# Mutating a minibinder against the penicillinase repressor from Pedobacter sp. BMA

Target sequence: MLKNKFNRIEMQILEALWIQENLLSRDILENVNSSKIAYSTLSMSLRLLENKGFISHRKVNNAFHYYAILKKEDYLVSLIKGILDGHFSSNQDELINYIH

Starting binder: MSLREIVEAIQDIGENFPTASKEEKLKGLNILIEIAKEQYKKGYISEKYKELLISDTKEKIKEIENQ

Computed backbone of the complex, before any changes:
């Protein structure tokens, strides 16, 4: 249910990877830096998204390049289906993202 | 509408849905149908997903209308 609710930083990461499929974490940071986050906060968010299976990486020239596993259309469908199935809630996951 | 605006609209409907009145629920469900149609027109979801979402949402509308 709540695993398809992303905080602001997670959503910005996914949006960047839906536009461009192979980004270094540094490039992702530039895409999300309107939120003024530290690199360590970005690295944590990337690790969490990867552990949940929504993104992955590959090593190219000794650097990690990230790409989205979760497709944009699947995400939008999951949001709507969550509402229809009675599994949509926003409040509990926001506390997890507050520590950033 | 940008992707962010569409996601926020869906999230607002979902956050309010459990406590919404019957009329508010029906209004939100009709907005979801319009979102699915528009996302298909823009090429962001497939025809298969559009048809599934609309069918499932119309079934939910009928359930609520019968309450």
């Amino acid at each position: 249910m709540l695993k398809n609710k992303f905080n602001r930083i997670e959503m910005q990461i996914l949006e960047a990877l839906w536009i461009q499929e192979n980004l270094l974490s540094r490039d992702i940071l530039e895409n999300v830096n309107s939120s003024k986050i530290a690199y360590s906060t970005l690295s944590m968010s990337l690790r969490l998204l990867e552990n949940k299976g929504f993104i992955s990486h590959r090593k190219v020239n000794n650097a990690f390049h990230y790409y989205a596993i979760l497709k944009k259309e699947d995400y939008l469908v999951s949001l709507i289906k969550g509402i229809l199935d009675g599994h949509f809630s926003s409040n509990q996951d926001e506390l997890i993202n507050y520590i950033h | 509408m940008s992707l962010r605006e569409i996601v926020e609209a869906i999230q607002d409907i979902g956050e309010n849905f459990p406590t919404a009145s019957k009329e508010e629920k029906l209004k939100g469900l009709n907005i979801l149908i319009e979102i699915a149609k528009e996302q298909y027109k823009k090429g962001y979801i497939s025809e298969k997903y559009k048809e599934l979402l609309i069918s499932d949402t119309k079934e939910k509308i009928k359930e609520i209308e019968n309450q």

All structures and outcomes here are computed predictions, and none was confirmed by experiment.

## Gln11 to Lys and Phe17 to Ile

With these mutations in its first helix, the binder was predicted to bind more weakly than the starting design. Gln11 had rested against the target's Phe88, whereas Lys11 hydrogen-bonded to its Asn4. Phe17 had covered the target's Ile83, whereas Ile17 met its His87. Leaving either hydrophobic partner may have been costly.

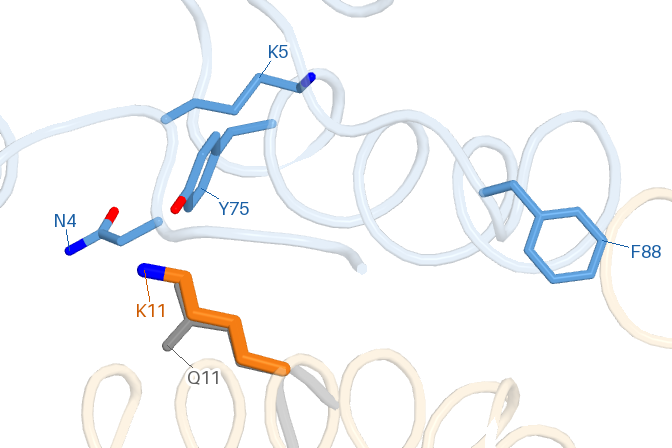
Gln11 to Lys near target Asn4 and Phe88, with the old side chain gray, the new one orange and target residues blue. The close-ups each come from a single predicted structure, whose polar contacts are dashed; a bond that most other predictions lack is treated as absent in the text.

## Phe17 to Gly and Leu53 to Phe

Computed binding fell sharply, and the variant could not be placed reliably. Leu53, in the third helix, had fitted against the target's Val77, Ile80 and Lys81. A ring might crowd that site, while glycine would remove the side chain that had covered target Ile83.

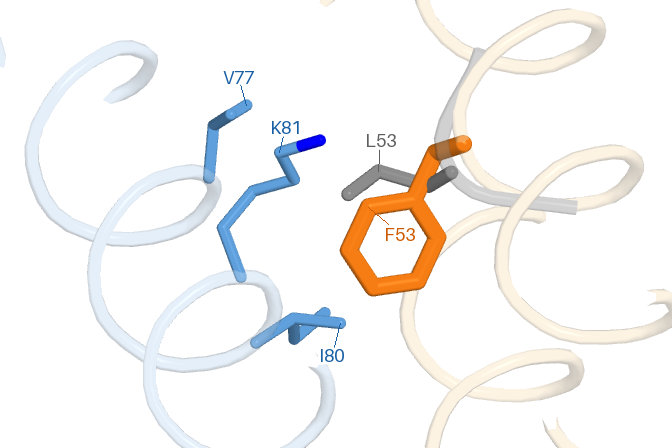
Leu53 to Phe, overlaid on the earlier pose, with target Val77, Ile80 and Lys81.

## Leu29 to Gln, Leu32 to Phe and Leu53 to Glu

This variant underperformed badly in silico, leaving its position uncertain. In the second helix, Leu29 had only grazed the target's Leu84, but Leu32 had sat against its Ile80 and Ile83. Extra bulk there, or a charge at position 53 facing nonpolar residues, could explain the loss.

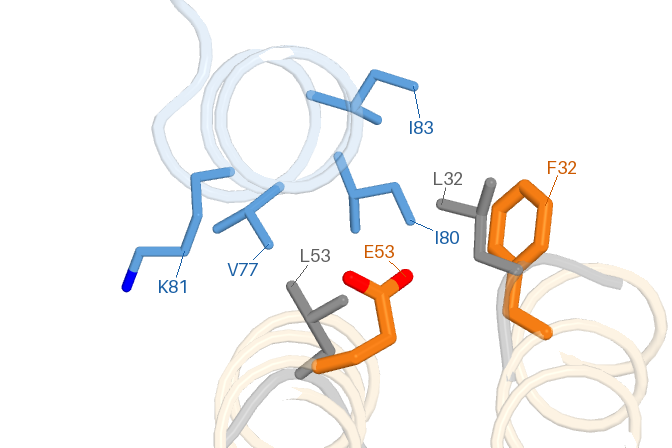
Leu53 to Glu and Leu32 to Phe, overlaid on the earlier pose, with target Val77, Ile80 and Ile83.

## Gln11 to Ser and Thr57 to Leu

Predicted binding was essentially unchanged. The short Ser11 scarcely reached the target's Phe88. In the third helix, Leu57 kept threonine's contact with target Leu84 and added Ile80. The mutations may have offset each other, or neither mattered much.

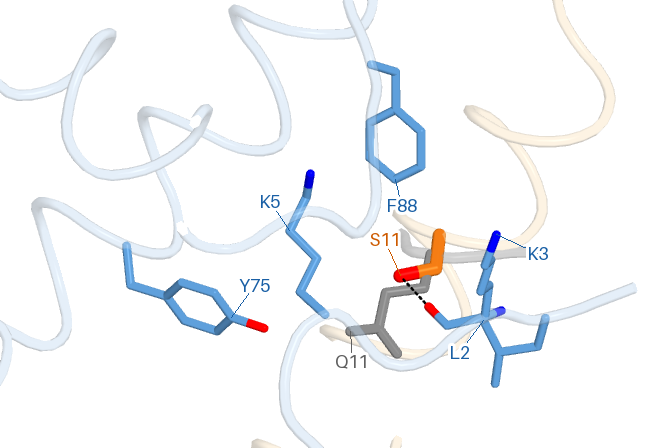
Gln11 to Ser near target Lys5 and Phe88.

## Gln11 to Phe and Tyr49 to Glu

Predicted binding was greatly reduced, with no trustworthy complex to inspect. Tyr49, in the third helix, had lain against the target's Glu73 and Val77 and hydrogen-bonded to its Asp74. Glutamate might be repelled by those acids, although Phe11's share was not separated.

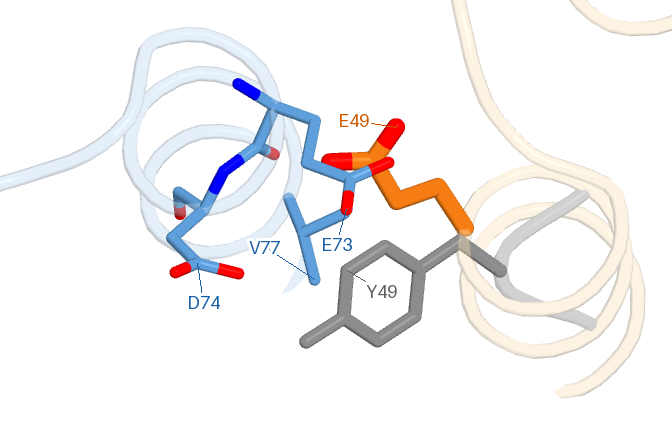
Tyr49 to Glu, overlaid on the earlier pose, with target Glu73, Asp74 and Val77.

## Ala9 to Leu and Glu15 to Asp

This first-helix pair outperformed the starting design in silico and became the best design so far. Neither residue at position 9 touched the target consistently, and the shorter Asp15 kept glutamate's salt bridge to target Lys5. The contacts did not explain the gain.

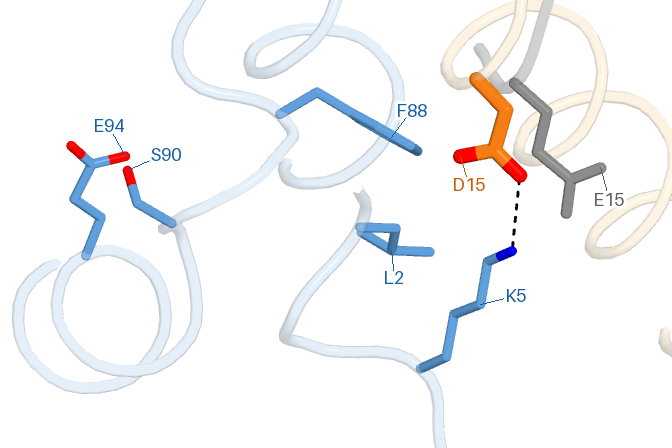
Glu15 to Asp near target Lys5.

## Gln11 to His, Tyr49 to Thr and Lys62 to Glu

Computed binding stayed level with the best design so far. His11 touched the target's Lys5 and Phe88, as glutamine now did. Thr49 gave up target Val77 and Asp74 but hydrogen-bonded to Glu73, perhaps compensating. Position 62, in the third helix, stayed clear of the interface.

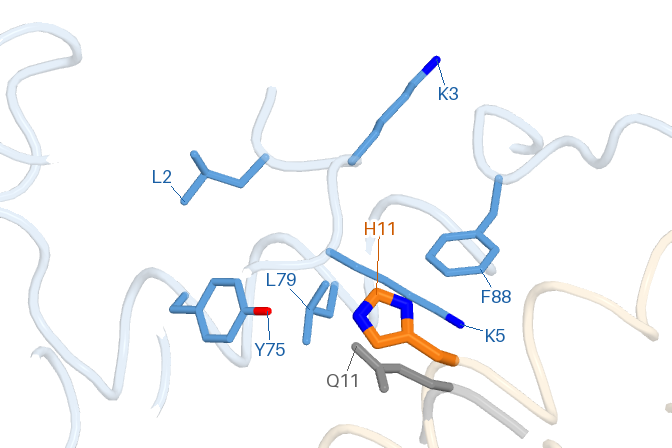
Gln11 to His near target Lys5 and Phe88.

## Gln11 to Phe and Tyr49 to Ser

The variant was predicted to bind far more weakly, and its placement was unreliable. Serine would offer much less surface to the target's Glu73 and Val77, while phenylalanine would add bulk near its Lys5 and Phe88. Neither mutation could be blamed individually.

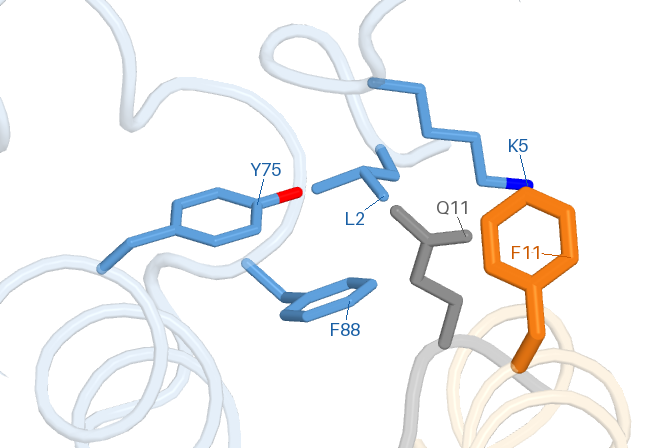
Gln11 to Phe, overlaid on the earlier pose, with target Lys5 and Phe88.

## Gln11 to Phe and Gln39 to Ile

Computed binding went up, and both mutations were carried forward. Phe11 retained the target's Lys5 and Phe88 and also reached its Asn4 and Leu79. In the second helix, Ile39 replaced a polar side chain against target Leu76. Better hydrophobic burial plausibly helped, even though Tyr49 lost its hydrogen bond to target Asp74. Evidently Phe11 could be accommodated.

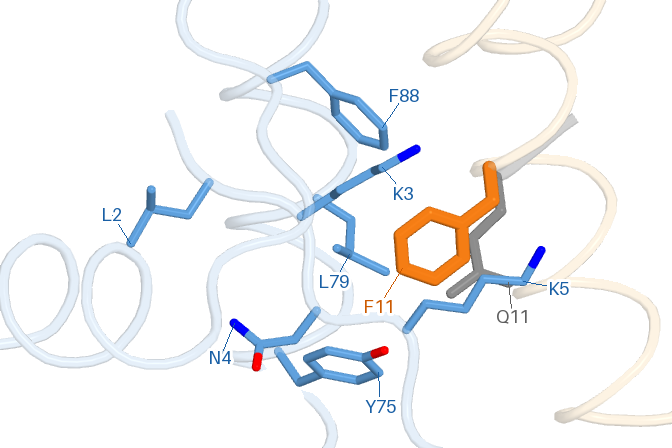
Gln11 to Phe among target Asn4, Lys5, Leu79 and Phe88.

## Ser2 to Thr and Tyr44 to Trp

Predicted binding held steady. Position 2, at the binder's N-terminus, made no lasting contact. In the loop after the second helix, Trp44 covered the target's Lys72 and Leu76 just as tyrosine had. A new salt bridge from binder Arg4 to target Glu15 brought no evident benefit.

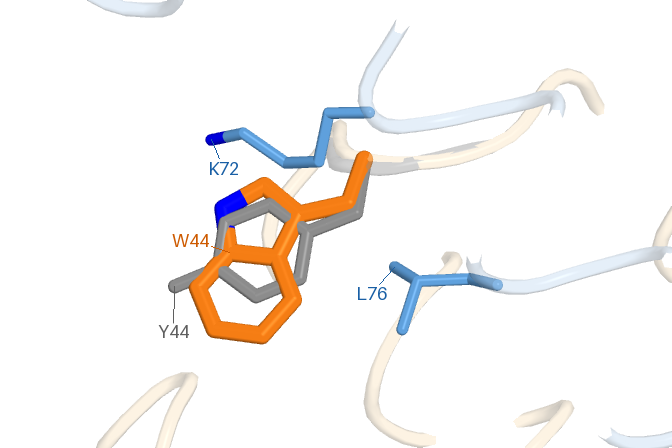
Tyr44 to Trp beside target Lys72 and Leu76.

## Leu32 to Ile, Tyr44 to Lys and Tyr49 to Phe

Computed binding dropped steeply, and no dependable arrangement emerged. Lys44 would bring a positive charge toward the target's Lys72, and isoleucine's branching might spoil the fit against its Ile80 and Ile83. Phe49 would remove only a hydroxyl. Any of these could have contributed.

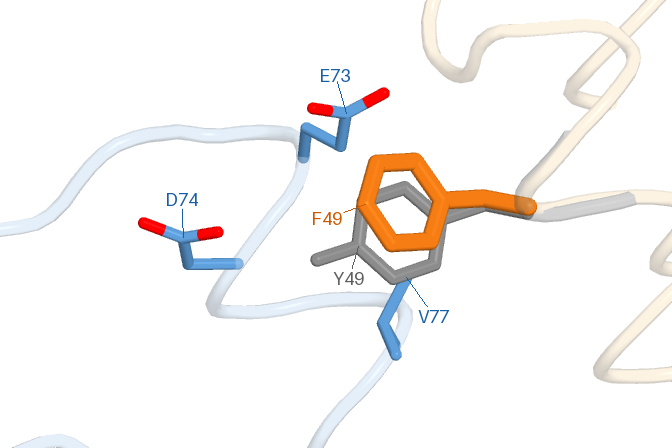
Tyr49 to Phe, overlaid on the earlier pose, with target Glu73, Asp74 and Val77.

## Arg4 to Lys, Ile10 to Lys and Ile13 to Glu

These first-helix mutations greatly reduced predicted binding. Ile10 had nestled against the target's Leu79 and Ile80, but the binder shifted and Lys10 merely brushed its Gln92. Glu13 lost isoleucine's faint contact with target Ile83, and Lys4 remained peripheral. Binder Leu3 also left target Met11, Trp18 and Lys72. Charges on this hydrophobic face probably disfavored the original placement.

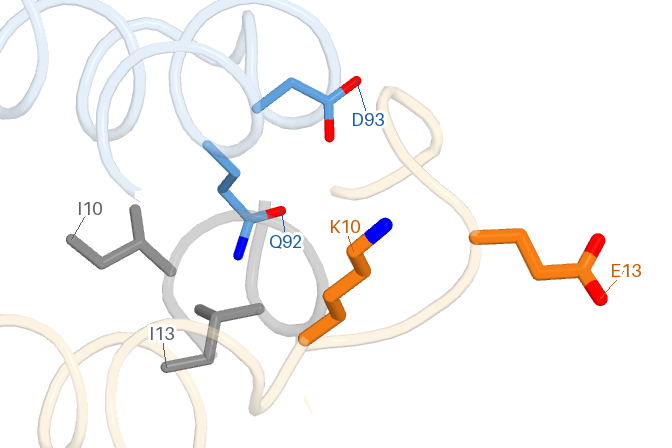
Ile10 to Lys and Ile13 to Glu, with the old binder overlaid on the new pose, near target Gln92 and Asp93.

## Tyr44 to Trp and Thr57 to Ile

The variant performed about as well in silico as the best design so far. Trp44 again preserved contact with the target's Lys72 and Leu76. Ile57 reached its Ile80 as well as Leu84, but the extra nonpolar contact made no apparent difference.

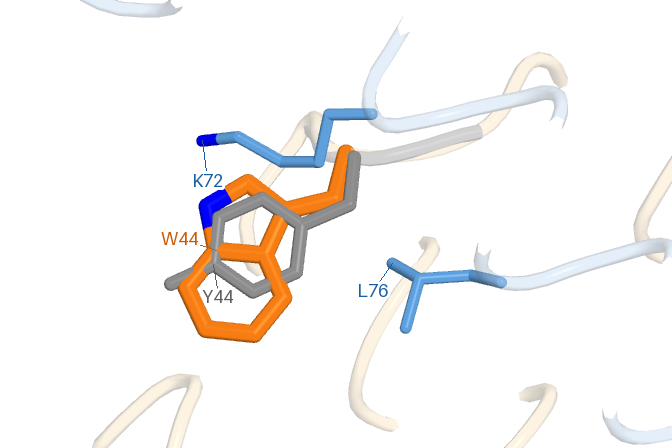
Tyr44 to Trp with target Lys72 and Leu76.

## Tyr49 to Ser and Thr57 to Ile

Predicted binding barely moved. Ser49 exchanged the ring's packing for a hydrogen bond to the target's Glu73, and Ile57 again touched its Ile80 and Leu84. Ser49 and Phe11 had fared badly together earlier, so their effect apparently depended on the surrounding sequence, which here included Ile39 and Ile57.

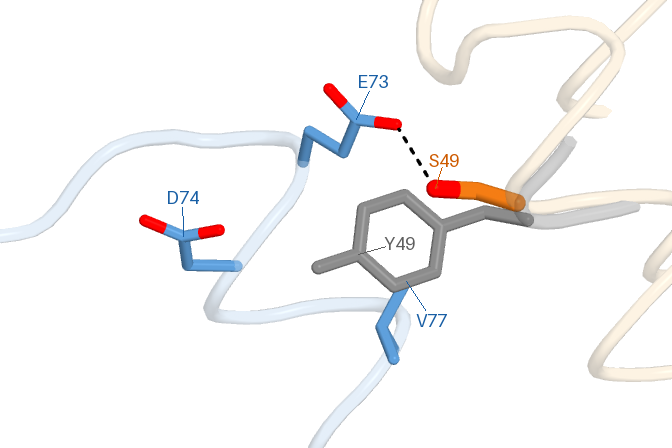
Tyr49 to Ser near target Glu73, Asp74 and Val77.

## Tyr44 to Gln and Tyr49 to Met

This pair underperformed in silico. Gln44 hydrogen-bonded to the target's Lys72 but abandoned its Leu76, while Met49 kept its Val77 and lost Glu73. Binder Leu32 also slipped off target Ile80. The new hydrogen bond seemingly could not repay the lost packing.

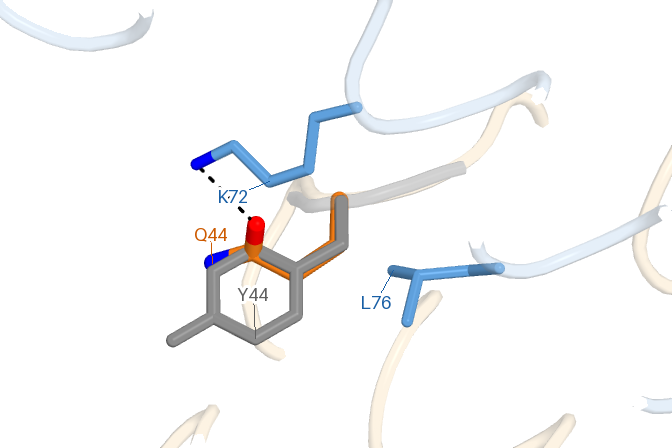
Tyr44 to Gln near target Lys72 and Leu76.

## Glu38 to Tyr and Thr57 to Ile

Computed binding showed no appreciable change. Position 38, in the second helix, did not engage the target with either side chain. Ile57 contacted only target Leu84 this time, as threonine had, again suggesting little reward for a larger residue.

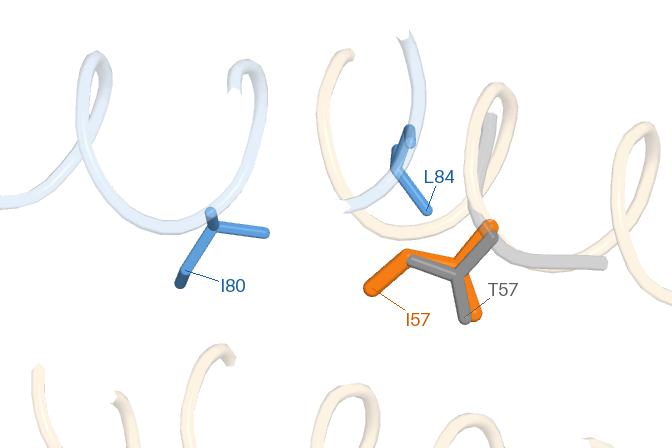
Thr57 to Ile near target Ile80 and Leu84.

## Ile10 to Thr and Leu32 to Phe

The binder was predicted to bind much more weakly. Thr10 kept the target's Leu79 but lost its Ile80, and Phe32 moved from Ile80 and Ile83 to Ile83 and Leu84. The binder shifted, pulling Phe11 off target Phe88. Both mutated positions had let go of Ile80, suggesting that a close fit around it mattered.

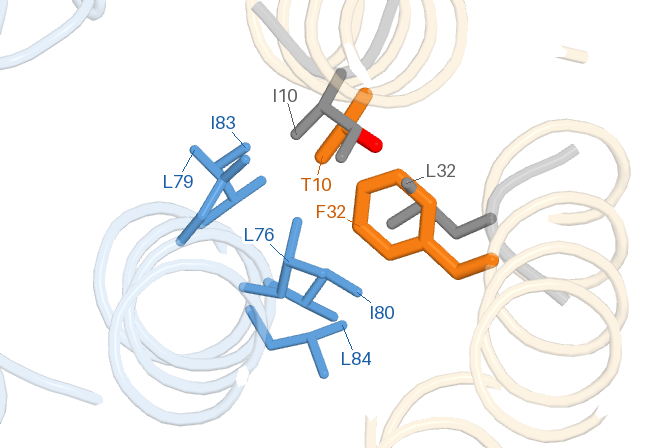
Ile10 to Thr and Leu32 to Phe with target Leu79, Ile80, Ile83 and Leu84.

## Arg4 to Met, Tyr44 to Trp and Thr57 to Ser

Predicted binding improved, and all three mutations were kept. Arg4 had only skimmed the target's Arg8, Gln12 and Glu15, whereas Met4 settled against its Arg8 and Met11. Trp44 retained target Lys72 and Leu76, and Ser57 largely withdrew from Leu84. Since Trp44 had appeared in neutral variants, Met4 was a plausible contributor, adding nonpolar contact and removing a like charge near Arg8, but it was never tested alone.

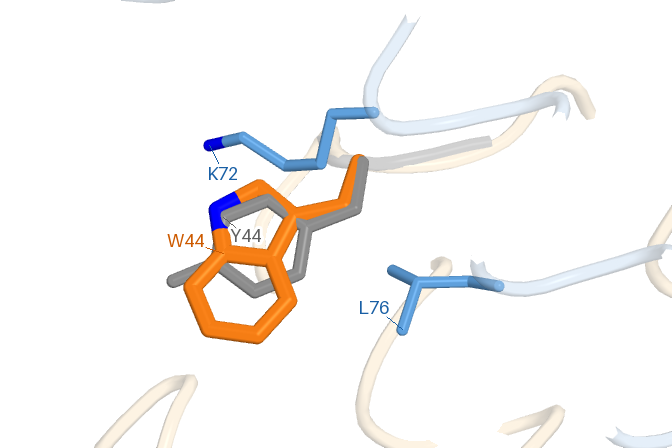
Tyr44 to Trp next to target Lys72 and Leu76.

## The final design

That last variant was the best overall, with a confidently modelled interface and much tighter predicted binding than the start. It carried Met4, Leu9, Phe11, Asp15, Ile39, Trp44 and Ser57.

Final binder: MSLMEIVELIFDIGDNFPTASKEEKLKGLNILIEIAKEIYKKGWISEKYKELLISDSKEKIKEIENQ

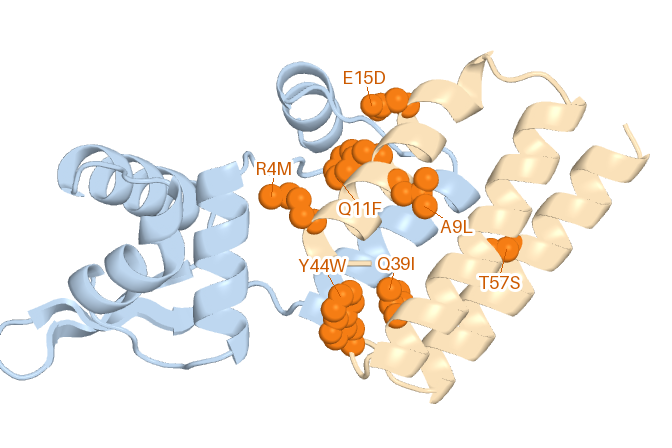
The final complex, with the target pale blue, the binder pale orange and mutated side chains as orange spheres.

## What this target wants from a binder

The predictions favored well-fitted hydrophobic side chains along the target's helical stretch from Leu76 to Ile83. Binder Ile10, Leu32 and Leu53 surrounded target Ile80, with Val7 and Phe17 covering neighboring residues. Every variant altering position 10, 32 or 53 did far worse, though always alongside other mutations, so charge or changes of shape there looked risky.

Around this core, the favored designs placed binder Leu3 and Met4 against target Met11, Phe11 against target Leu79 and Phe88, and Ile39 and an aromatic residue at position 44 against target Leu76. Variants with Lys or Gln at 44 lost ground. Binder Ser46 kept a backbone hydrogen bond to target Glu73, and binder Asp56 a salt bridge to target Lys81.

Binder position 57 tolerated several sizes, and position 49 sometimes accepted a small hydroxyl-bearing residue in place of tyrosine. The predictions argued against an acid at 49, facing target Glu73 and Asp74, and against trading the hydrophobic core's packing for polar side chains.